Editing an antibody Fv against an Achromobacter RNA-binding protein

The target is an RNA-binding protein from an unclassified Achromobacter, possibly a single domain of it: MAALLLTPVEDSTSDEDIRNFLMKYGFPSPDGFKRVPSEGARPAVLVTFDGATEPALQALLPRVNQMFWKNHTVTALVMRAPIE

The starting Fv, with each chain numbered sequentially: VH: EVQLQQSGPELVQPGASVKISCKTSGYTDTNHFIHWVKQSHGKSLEWIGGINPNNGFKSYKQSFKDKATLTVDKSSSTAYMELNSLTSEDSAVYYCATVGYDYWGQGTLVTVSA VL: DILLTQSPAILSVSPGERVSFSCRASQSTFYQLHWFQQRINGSPRLLIEYVDKLASGIPSRFSGSGSGTDFTLTINSVESEDIADYYCQQNYFGVATFGSGTKLEIK

Backbone model:
Amino acid sequence: MAALLLTPVEDSTSDEDIRNFLMKYGFPSPDGFKRVPSEGARPAVLVTFDGATEPALQALLPRVNQMFWKNHTVTALVMRAPIE
Amino acid sequence: EVQLQQSGPELVQPGASVKISCKTSGYTDTNHFIHWVKQSHGKSLEWIGGINPNNGFKSYKQSFKDKATLTVDKSSSTAYMELNSLTSEDSAVYYCATVGYDYWGQGTLVTVSA
Amino acid sequence: DILLTQSPAILSVSPGERVSFSCRASQSTFYQLHWFQQRINGSPRLLIEYVDKLASGIPSRFSGSGSGTDFTLTINSVESEDIADYYCQQNYFGVATFGSGTKLEIK
Repeated sequence: MAALLLTPVEDSTSDEDIRNFLMKYGFPSPDGFKRVPSEGARPAVLVTFDGATEPALQALLPRVNQMFWKNHTVTALVMRAPIE
Repeated sequence: EVQLQQSGPELVQPGASVKISCKTSGYTDTNHFIHWVKQSHGKSLEWIGGINPNNGFKSYKQSFKDKATLTVDKSSSTAYMELNSLTSEDSAVYYCATVGYDYWGQGTLVTVSA
Repeated sequence: DILLTQSPAILSVSPGERVSFSCRASQSTFYQLHWFQQRINGSPRLLIEYVDKLASGIPSRFSGSGSGTDFTLTINSVESEDIADYYCQQNYFGVATFGSGTKLEIK
């Protein structure tokens, strides 16, 4: 399970907006969105992909990293998906 | 409205190089990863590669790694593709397109002749 | 690479008829299947994205469908301006490939 952390992503930006953005860059459709509380930092969203591997997301990551989107320059990081 | 304006047609000799420009304008809330696409006469479209203008990241189809070089000038919002060691097989129309392929340049005809 | 096979190579129909274009992928595209129109001397134009989503500014007579590896573009009532080549494209994980195209003729 792999995830993508995007920041900054304002609370007003919908999950559908995030899905459309990522899929435009060739990402598979996200399976989940988790808003990460921002304490003294920019708001973030953790996007999970049930059918993607970390290496596959790493190959796509540079396409979206540092892109200007929704009035912000977005930073992207590949992370291990949360396990509960 | 997003528009992509490409440089004009090129007539070149075998072995030469050519550099095609693609200027984007009409930005709203998106910057565009720029794709480059080849279309040989009477044939389908072929993805060459793409470039992220903000961090300089480049991605190439394996068959074009030694043929094409992608660059960007952020200050002029212009992407470039250089094709080297031209042969008749490189004669084609070359397009730039935005990341979602929803906006395309008008195409640049490259003709390689002796 | 994912191979896209389009059939037939040429479709010839009368104005007002319904026409369908076929695209078969060599493996799943996970919804990264798109359709383009290219008129003579024109640039490609995005028609359908993500299998069935109509692109901005595209007339509603165009639609897309399909699942797995079999995909269809449909023009419900063909108009003379629809004379063009039609391409399917996949962009799964950013590795784009295009089909060989289907030419639409109006007769």

All structures and binding effects described here are computed, and none has been measured.

The first variant carries heavy-chain N52L. In CDR-H2, Asn52 hydrogen-bonds to the backbone of target Pro62, Arg63 and Asn65. The edit is predicted to be deleterious, and the starting design remains the incumbent. No reliable binding pose emerges, probably because leucine, though similar in size, cannot satisfy those backbone groups.

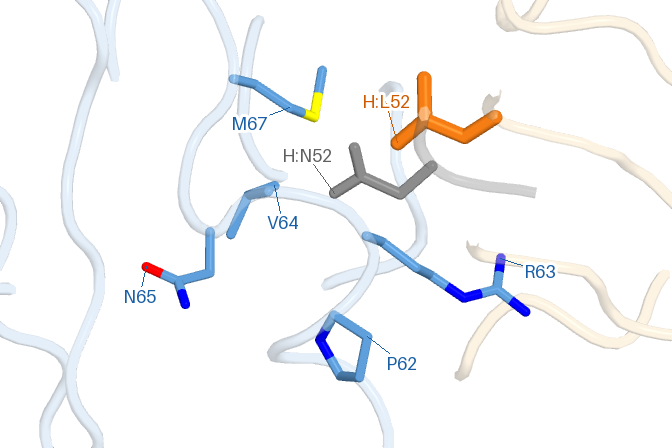
Heavy-chain N52L beside target Pro62 through Asn65 and Met67, with the old side chain gray, the new one orange and target residues blue. The close-ups each come from a single predicted structure, whose polar contacts are dashed; the text counts only contacts that most of the models share.

Heavy-chain H32R replaces a CDR-H1 histidine that only grazes target Met67. The predicted effect is neutral, so the incumbent stays. Arginine makes the same faint contact, suggesting that its length and charge find no use here.

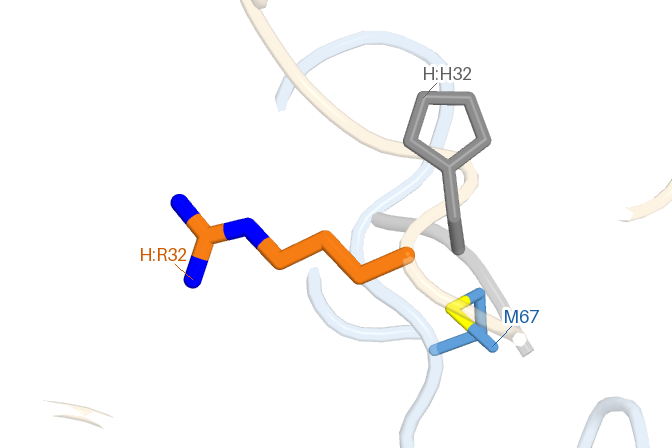
Heavy-chain H32R beside target Met67.

In CDR-H3, heavy-chain G100F alters a glycine that brushes target Lys24. This is expected to reduce affinity sharply and is dropped. The complex can no longer be modelled with confidence. There may be no room for a ring against the target helix, or the loop may need glycine's flexibility.

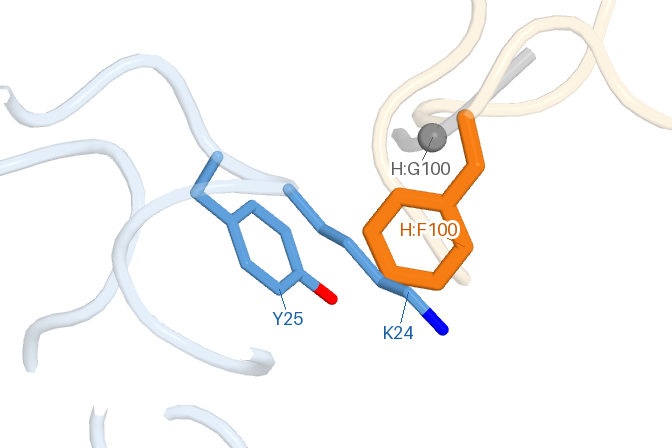
Heavy-chain G100F near target Lys24 and Tyr25.

The next variant combines heavy-chain G100K with light-chain Y50L and G94S. Besides Gly100, this alters Tyr50 in CDR-L2, which rests against target Met23 and hydrogen-bonds to the Met23 and Lys24 backbone, and Gly94 in CDR-L3, whose backbone bonds to target Arg63. The set is predicted to be strongly deleterious and is discarded. Again there is no dependable pose. Crowding at heavy-chain position 100 would fit both substitutions there, but either light-chain edit could also be responsible.

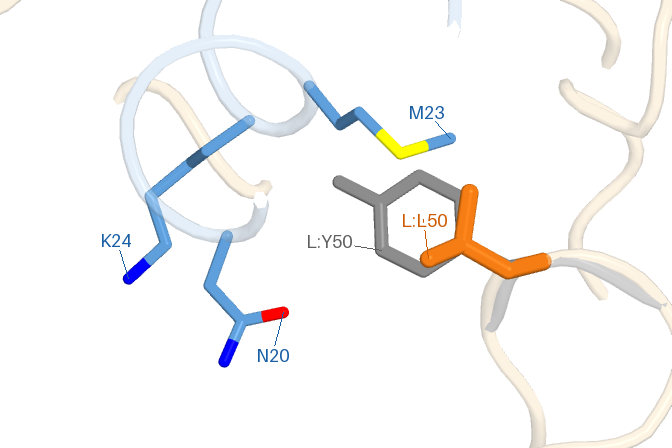
Light-chain Y50L, laid onto the earlier pose, near target Asn20, Met23 and Lys24.

Heavy-chain N31D comes with light-chain F30L. Asn31 in CDR-H1 lightly touches target Met67 and Phe68, while Phe30 in CDR-L1 has no consistent contact. Together they are expected to enhance affinity, and this variant becomes the incumbent. Asp31 lies against target Tyr25 and hydrogen-bonds to it, while Leu30 remains uninvolved. A carboxylate suits a tyrosine hydroxyl, but neither edit is tested alone, and subsequent models show Asp31 bonding to target Phe68 through its backbone instead.

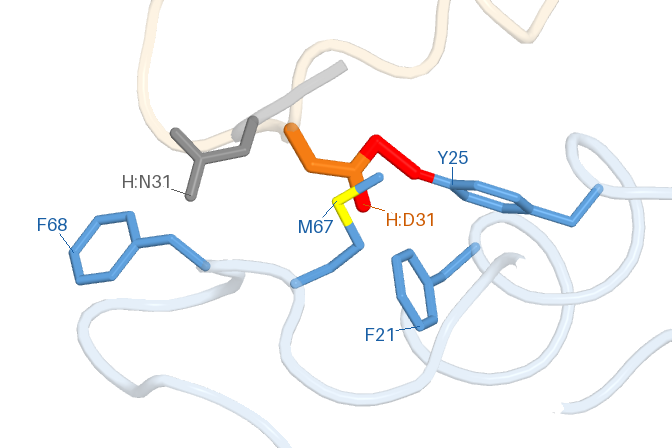
Heavy-chain N31D among target Phe21, Tyr25, Met67 and Phe68.

Heavy-chain V99L lengthens a CDR-H3 side chain that nestles against target Lys24 and Tyr25. A large reduction in affinity is expected, and Val99 stays. The variant has no credible pose, which suggests a fit too snug for leucine's longer reach.

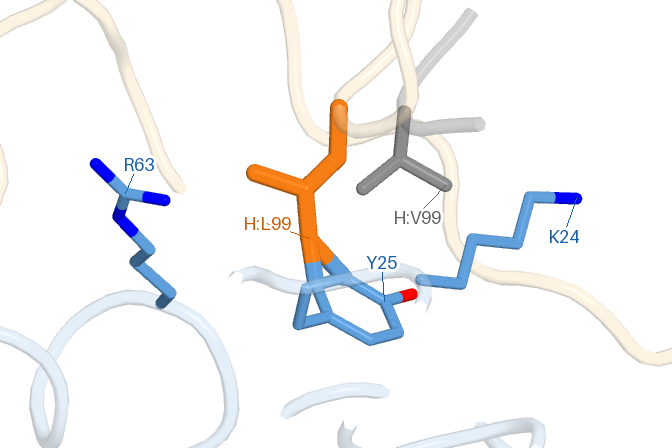
Heavy-chain V99L near target Lys24, Tyr25 and Arg63.

Light-chain F93Y adds a hydroxyl in CDR-L3, where Phe93 lies against target Pro28, Ala56 and Leu60 and forms a backbone-to-backbone hydrogen bond with Gly26. The edit is predicted to be beneficial and joins the incumbent. Tyrosine keeps all these contacts, its ring still matching the hydrophobic patch. No new bond appears to explain the gain.

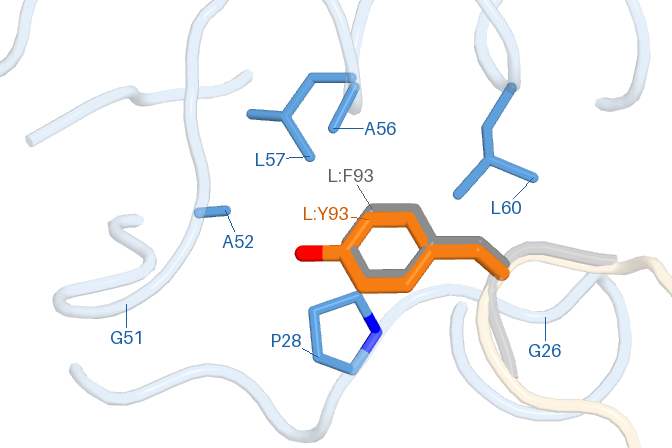
Light-chain F93Y with target Gly26, Pro28, Ala56, Leu60 and their neighbors.

Light-chain Y50F and G94D come next. In the incumbent's model, Tyr50 rests against target Met23, and the Gly94 backbone bonds to target Arg63. The pair is predicted to be deleterious and is set aside. Both contacts survive, and the light chain gains some packing with target Gly26 and Pro28. However, heavy-chain Phe57 and Ser59 lose hold of Arg63, and light-chain Tyr93 loses its bond to Gly26. Asp94 may disturb the surroundings of Arg63, though the missing Tyr50 hydroxyl could also matter.

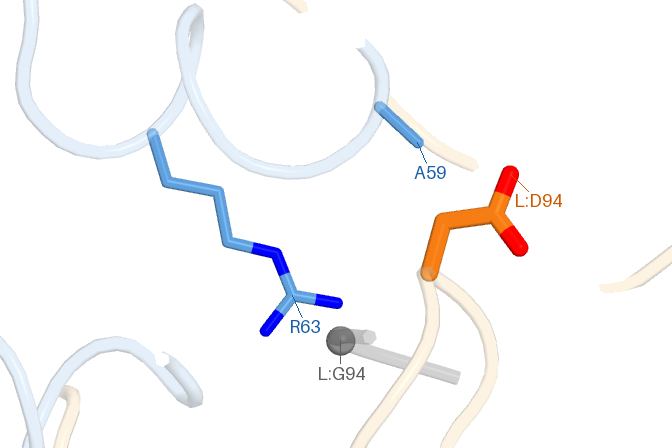
Light-chain G94D near target Ala59 and Arg63, with the old binder laid onto the new pose.

Light-chain N91D puts a charge in CDR-L3, where Asn91 skims target Lys24 and Gly26. It is expected to reduce affinity, leaving the incumbent in place. Asp91 forms a salt bridge with target Arg63, but the pose shifts. Light-chain Leu30 gains contact with target Pro28, Gly51 and Ala52, while heavy-chain Asp31, Phe33 and Asn52 lose their links to target Phe68, Tyr25 and Asn65, respectively. The bridge apparently fails to repay those losses.

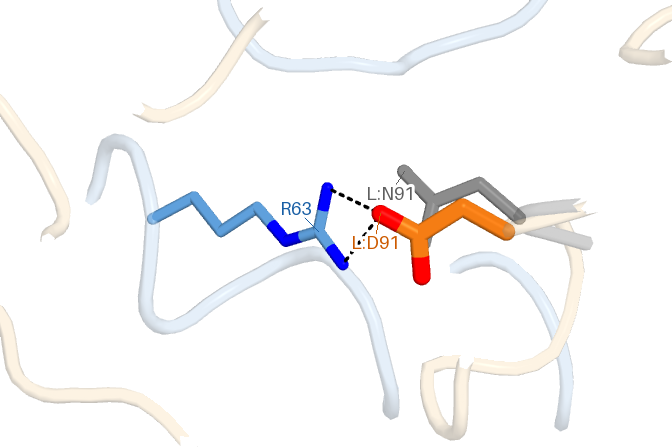
Light-chain N91D and target Arg63, with the old binder laid onto the new pose.

Light-chain N91D returns with heavy-chain Y101F in CDR-H3 and light-chain D52S in CDR-L2, two positions without lasting target contact. This combination is predicted to be deleterious and is not kept. Phe101 and Ser52 stay uninvolved, while the salt bridge, the shift and the heavy-chain losses all recur. That repetition points to Asp91 as the likely cause.

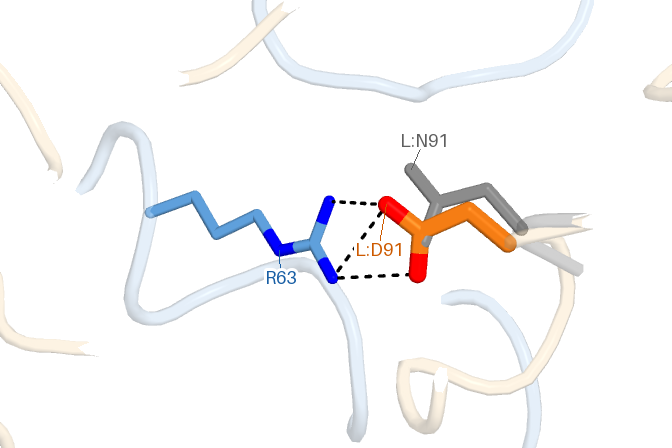
Light-chain N91D in the three-edit variant beside target Arg63, with the old binder laid onto the new pose.

Heavy-chain D29W enlarges a CDR-H1 residue that lightly touches target Phe68, Trp69, Lys70 and Asn71. Affinity is expected to fall, so Asp29 stays. Tryptophan finds no stable contact, and the heavy chain loses both the Asp31 bond to target Phe68 and the Asn52 packing with Met67. A small acidic residue probably suits the polar Lys70–Asn71 loop better.

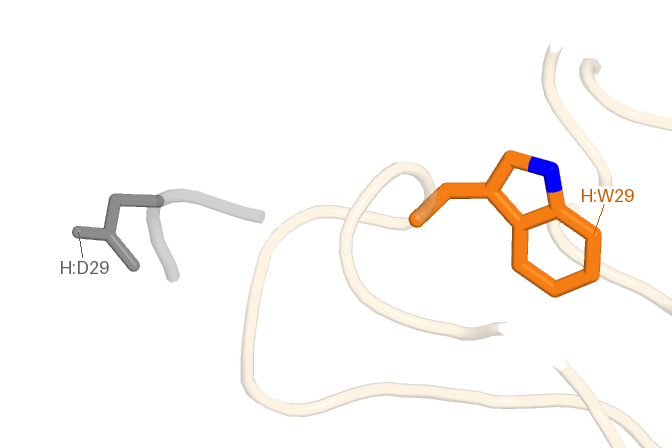
Heavy-chain D29W, with the old binder laid onto the new pose and no target residue close enough to draw.

Another variant pairs light-chain N91D with Y92K, whose CDR-L3 tyrosine, like Asn91, just reaches target Gly26. The prediction is deleterious, and neither edit is adopted here. Both new residues merely graze Gly26, no salt bridge forms, and light-chain Gln32 loses its bond to the target Met23 backbone. Asp91 thus accompanies a predicted loss with or without the bridge, suggesting that a neutral amide fits better.

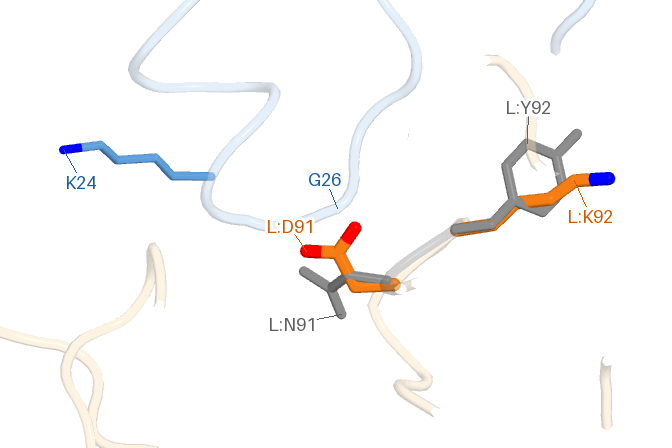
Light-chain N91D and Y92K near target Lys24 and Gly26.

Heavy-chain H32R, at the histidine grazing target Met67, is now joined by light-chain A96V, at a CDR-L3 alanine with no regular contact. They are expected to reduce affinity, and the incumbent holds. Neither edited position changes its contacts. Light-chain Gln32 and Asn91 gain interactions with target Met23, but heavy-chain Asn52 loses those with Asn65 and Met67. The effect looks indirect and cannot be assigned to one edit.

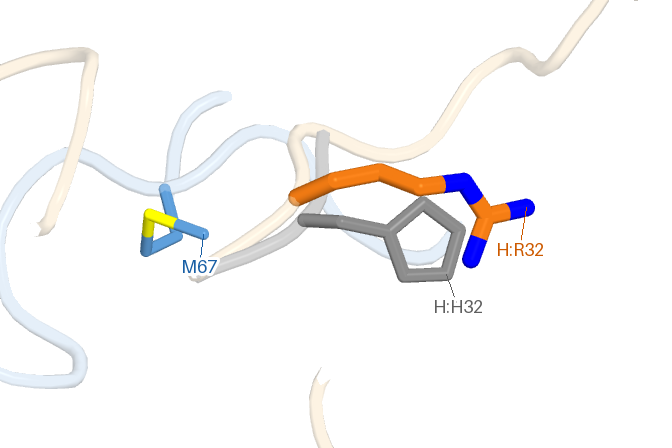
Heavy-chain H32R in the two-edit variant, beside target Met67.

Heavy-chain N55D is combined with light-chain Y31H. Asn55 in CDR-H2 bonds to the backbone of target Pro62 and Asn65 and leans on Gln66, while Tyr31 in CDR-L1 leans on target Met23. Predicted to be strongly deleterious, the pair is dropped. Asp55 retains only the Gln66 contact, and His31 disengages. The pose shifts, giving the heavy chain new packing around target Pro62 and Arg63 but costing it links to Tyr25, Phe68 and the Arg63 backbone. Aspartate cannot donate hydrogen bonds to backbone carbonyls as asparagine can, a plausible cause, although His31 may contribute.

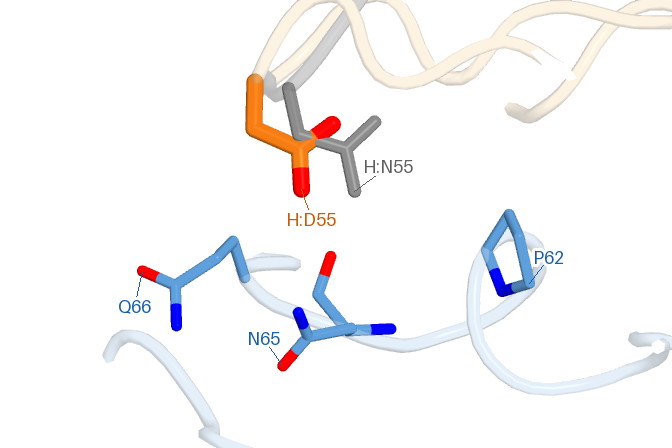
Heavy-chain N55D beside target Pro62, Asn65 and Gln66.

Heavy-chain I34M changes a residue in CDR-H1 that makes no sustained target contact. It is expected to reduce affinity and is not carried forward. Methionine makes none either, yet heavy-chain Asp31 loses its backbone bond to target Phe68. Ile34 may support the loop's shape from behind.

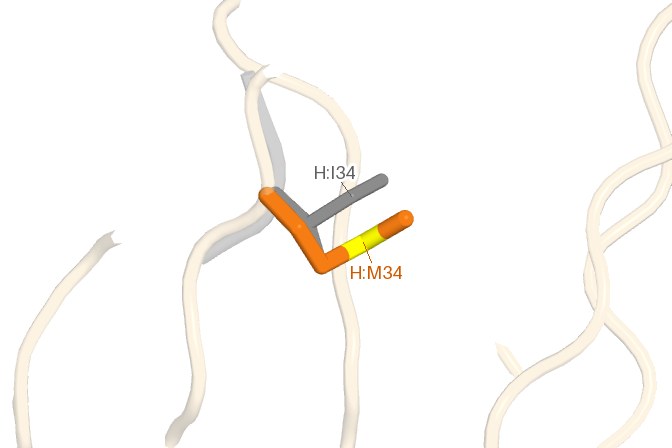
Heavy-chain I34M, with no target residue close enough to draw.

Light-chain D52S is now tried alone, at the CDR-L2 aspartate that does not engage the target. The edit is predicted to be beneficial and enters the incumbent. Serine does not engage it either, so contacts leave the gain unexplained. The same edit earlier shared a losing variant with N91D, showing how a combination can conceal a useful change.

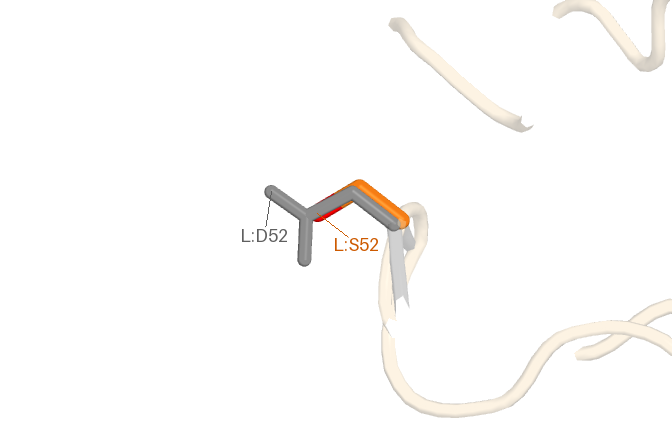
Light-chain D52S, with no target residue close enough to draw.

Heavy-chain F57Y arrives with light-chain Y92K and A96V. Phe57 in CDR-H2 lies against target Pro62 and Arg63, Tyr92 brushes target Gly26, and Ala96 has no regular contact. The trio is expected to enhance affinity and becomes the incumbent. Each position keeps its contact pattern, and light-chain Gln32 gains packing with Gly26. Tyrosine preserves a flat ring against proline and arginine, but the contacts do not reveal which edit helps.

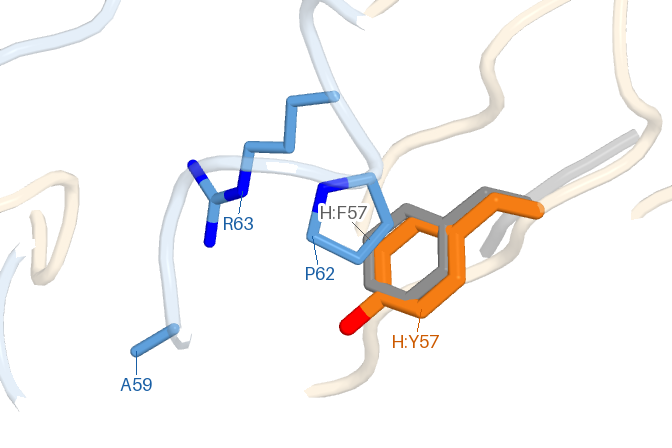
Heavy-chain F57Y near target Ala59, Pro62 and Arg63.

This last incumbent is the best design overall, with a confidently modelled interface and much better predicted binding than the start. It carries heavy-chain N31D and F57Y and light-chain F30L, D52S, Y92K, F93Y and A96V.

Its sequence is: VH: EVQLQQSGPELVQPGASVKISCKTSGYTDTDHFIHWVKQSHGKSLEWIGGINPNNGYKSYKQSFKDKATLTVDKSSSTAYMELNSLTSEDSAVYYCATVGYDYWGQGTLVTVSA VL: DILLTQSPAILSVSPGERVSFSCRASQSTLYQLHWFQQRINGSPRLLIEYVSKLASGIPSRFSGSGSGTDFTLTINSVESEDIADYYCQQNKYGVVTFGSGTKLEIK

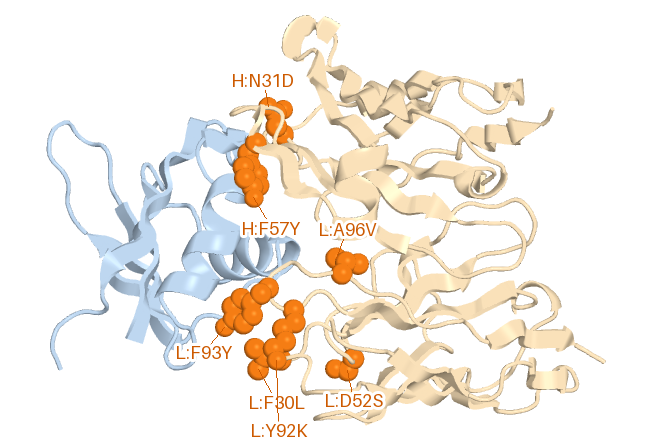
The final complex, with the target pale blue, the binder pale orange and side chains that differ from the start as orange spheres.

Against this target, the predictions favor satisfying exposed backbone groups with neutral polar side chains. Heavy-chain Asn52 and Asn55 do this across target Pro62 to Asn65, and light-chain Gln32, Tyr50 and Asn91 do it at target Met23, Lys24 and Phe27. Aromatic rings suit the neighboring surfaces: heavy-chain Phe33 against target Tyr25 and Arg63, heavy-chain Tyr57 against Pro62 and Arg63, and light-chain Tyr93 against Pro28, Ala56 and Leu60.

Beside target Lys24, the predictions favor compact heavy-chain Val99 and Gly100, with heavy-chain Asp102 supplying a salt bridge. Target Arg63 bonds to heavy-chain Ser59 and the light-chain Gly94 backbone. Heavy-chain Asp29 and Asp31 follow target Phe68 to Asn71 through backbone bonds, apparently supported by heavy-chain Ile34. The changes to avoid are added bulk at heavy-chain positions 29, 99 and 100, loss of the CDR-H2 amides at 52 and 55, and an acid at light-chain position 91, even when it pairs with Arg63.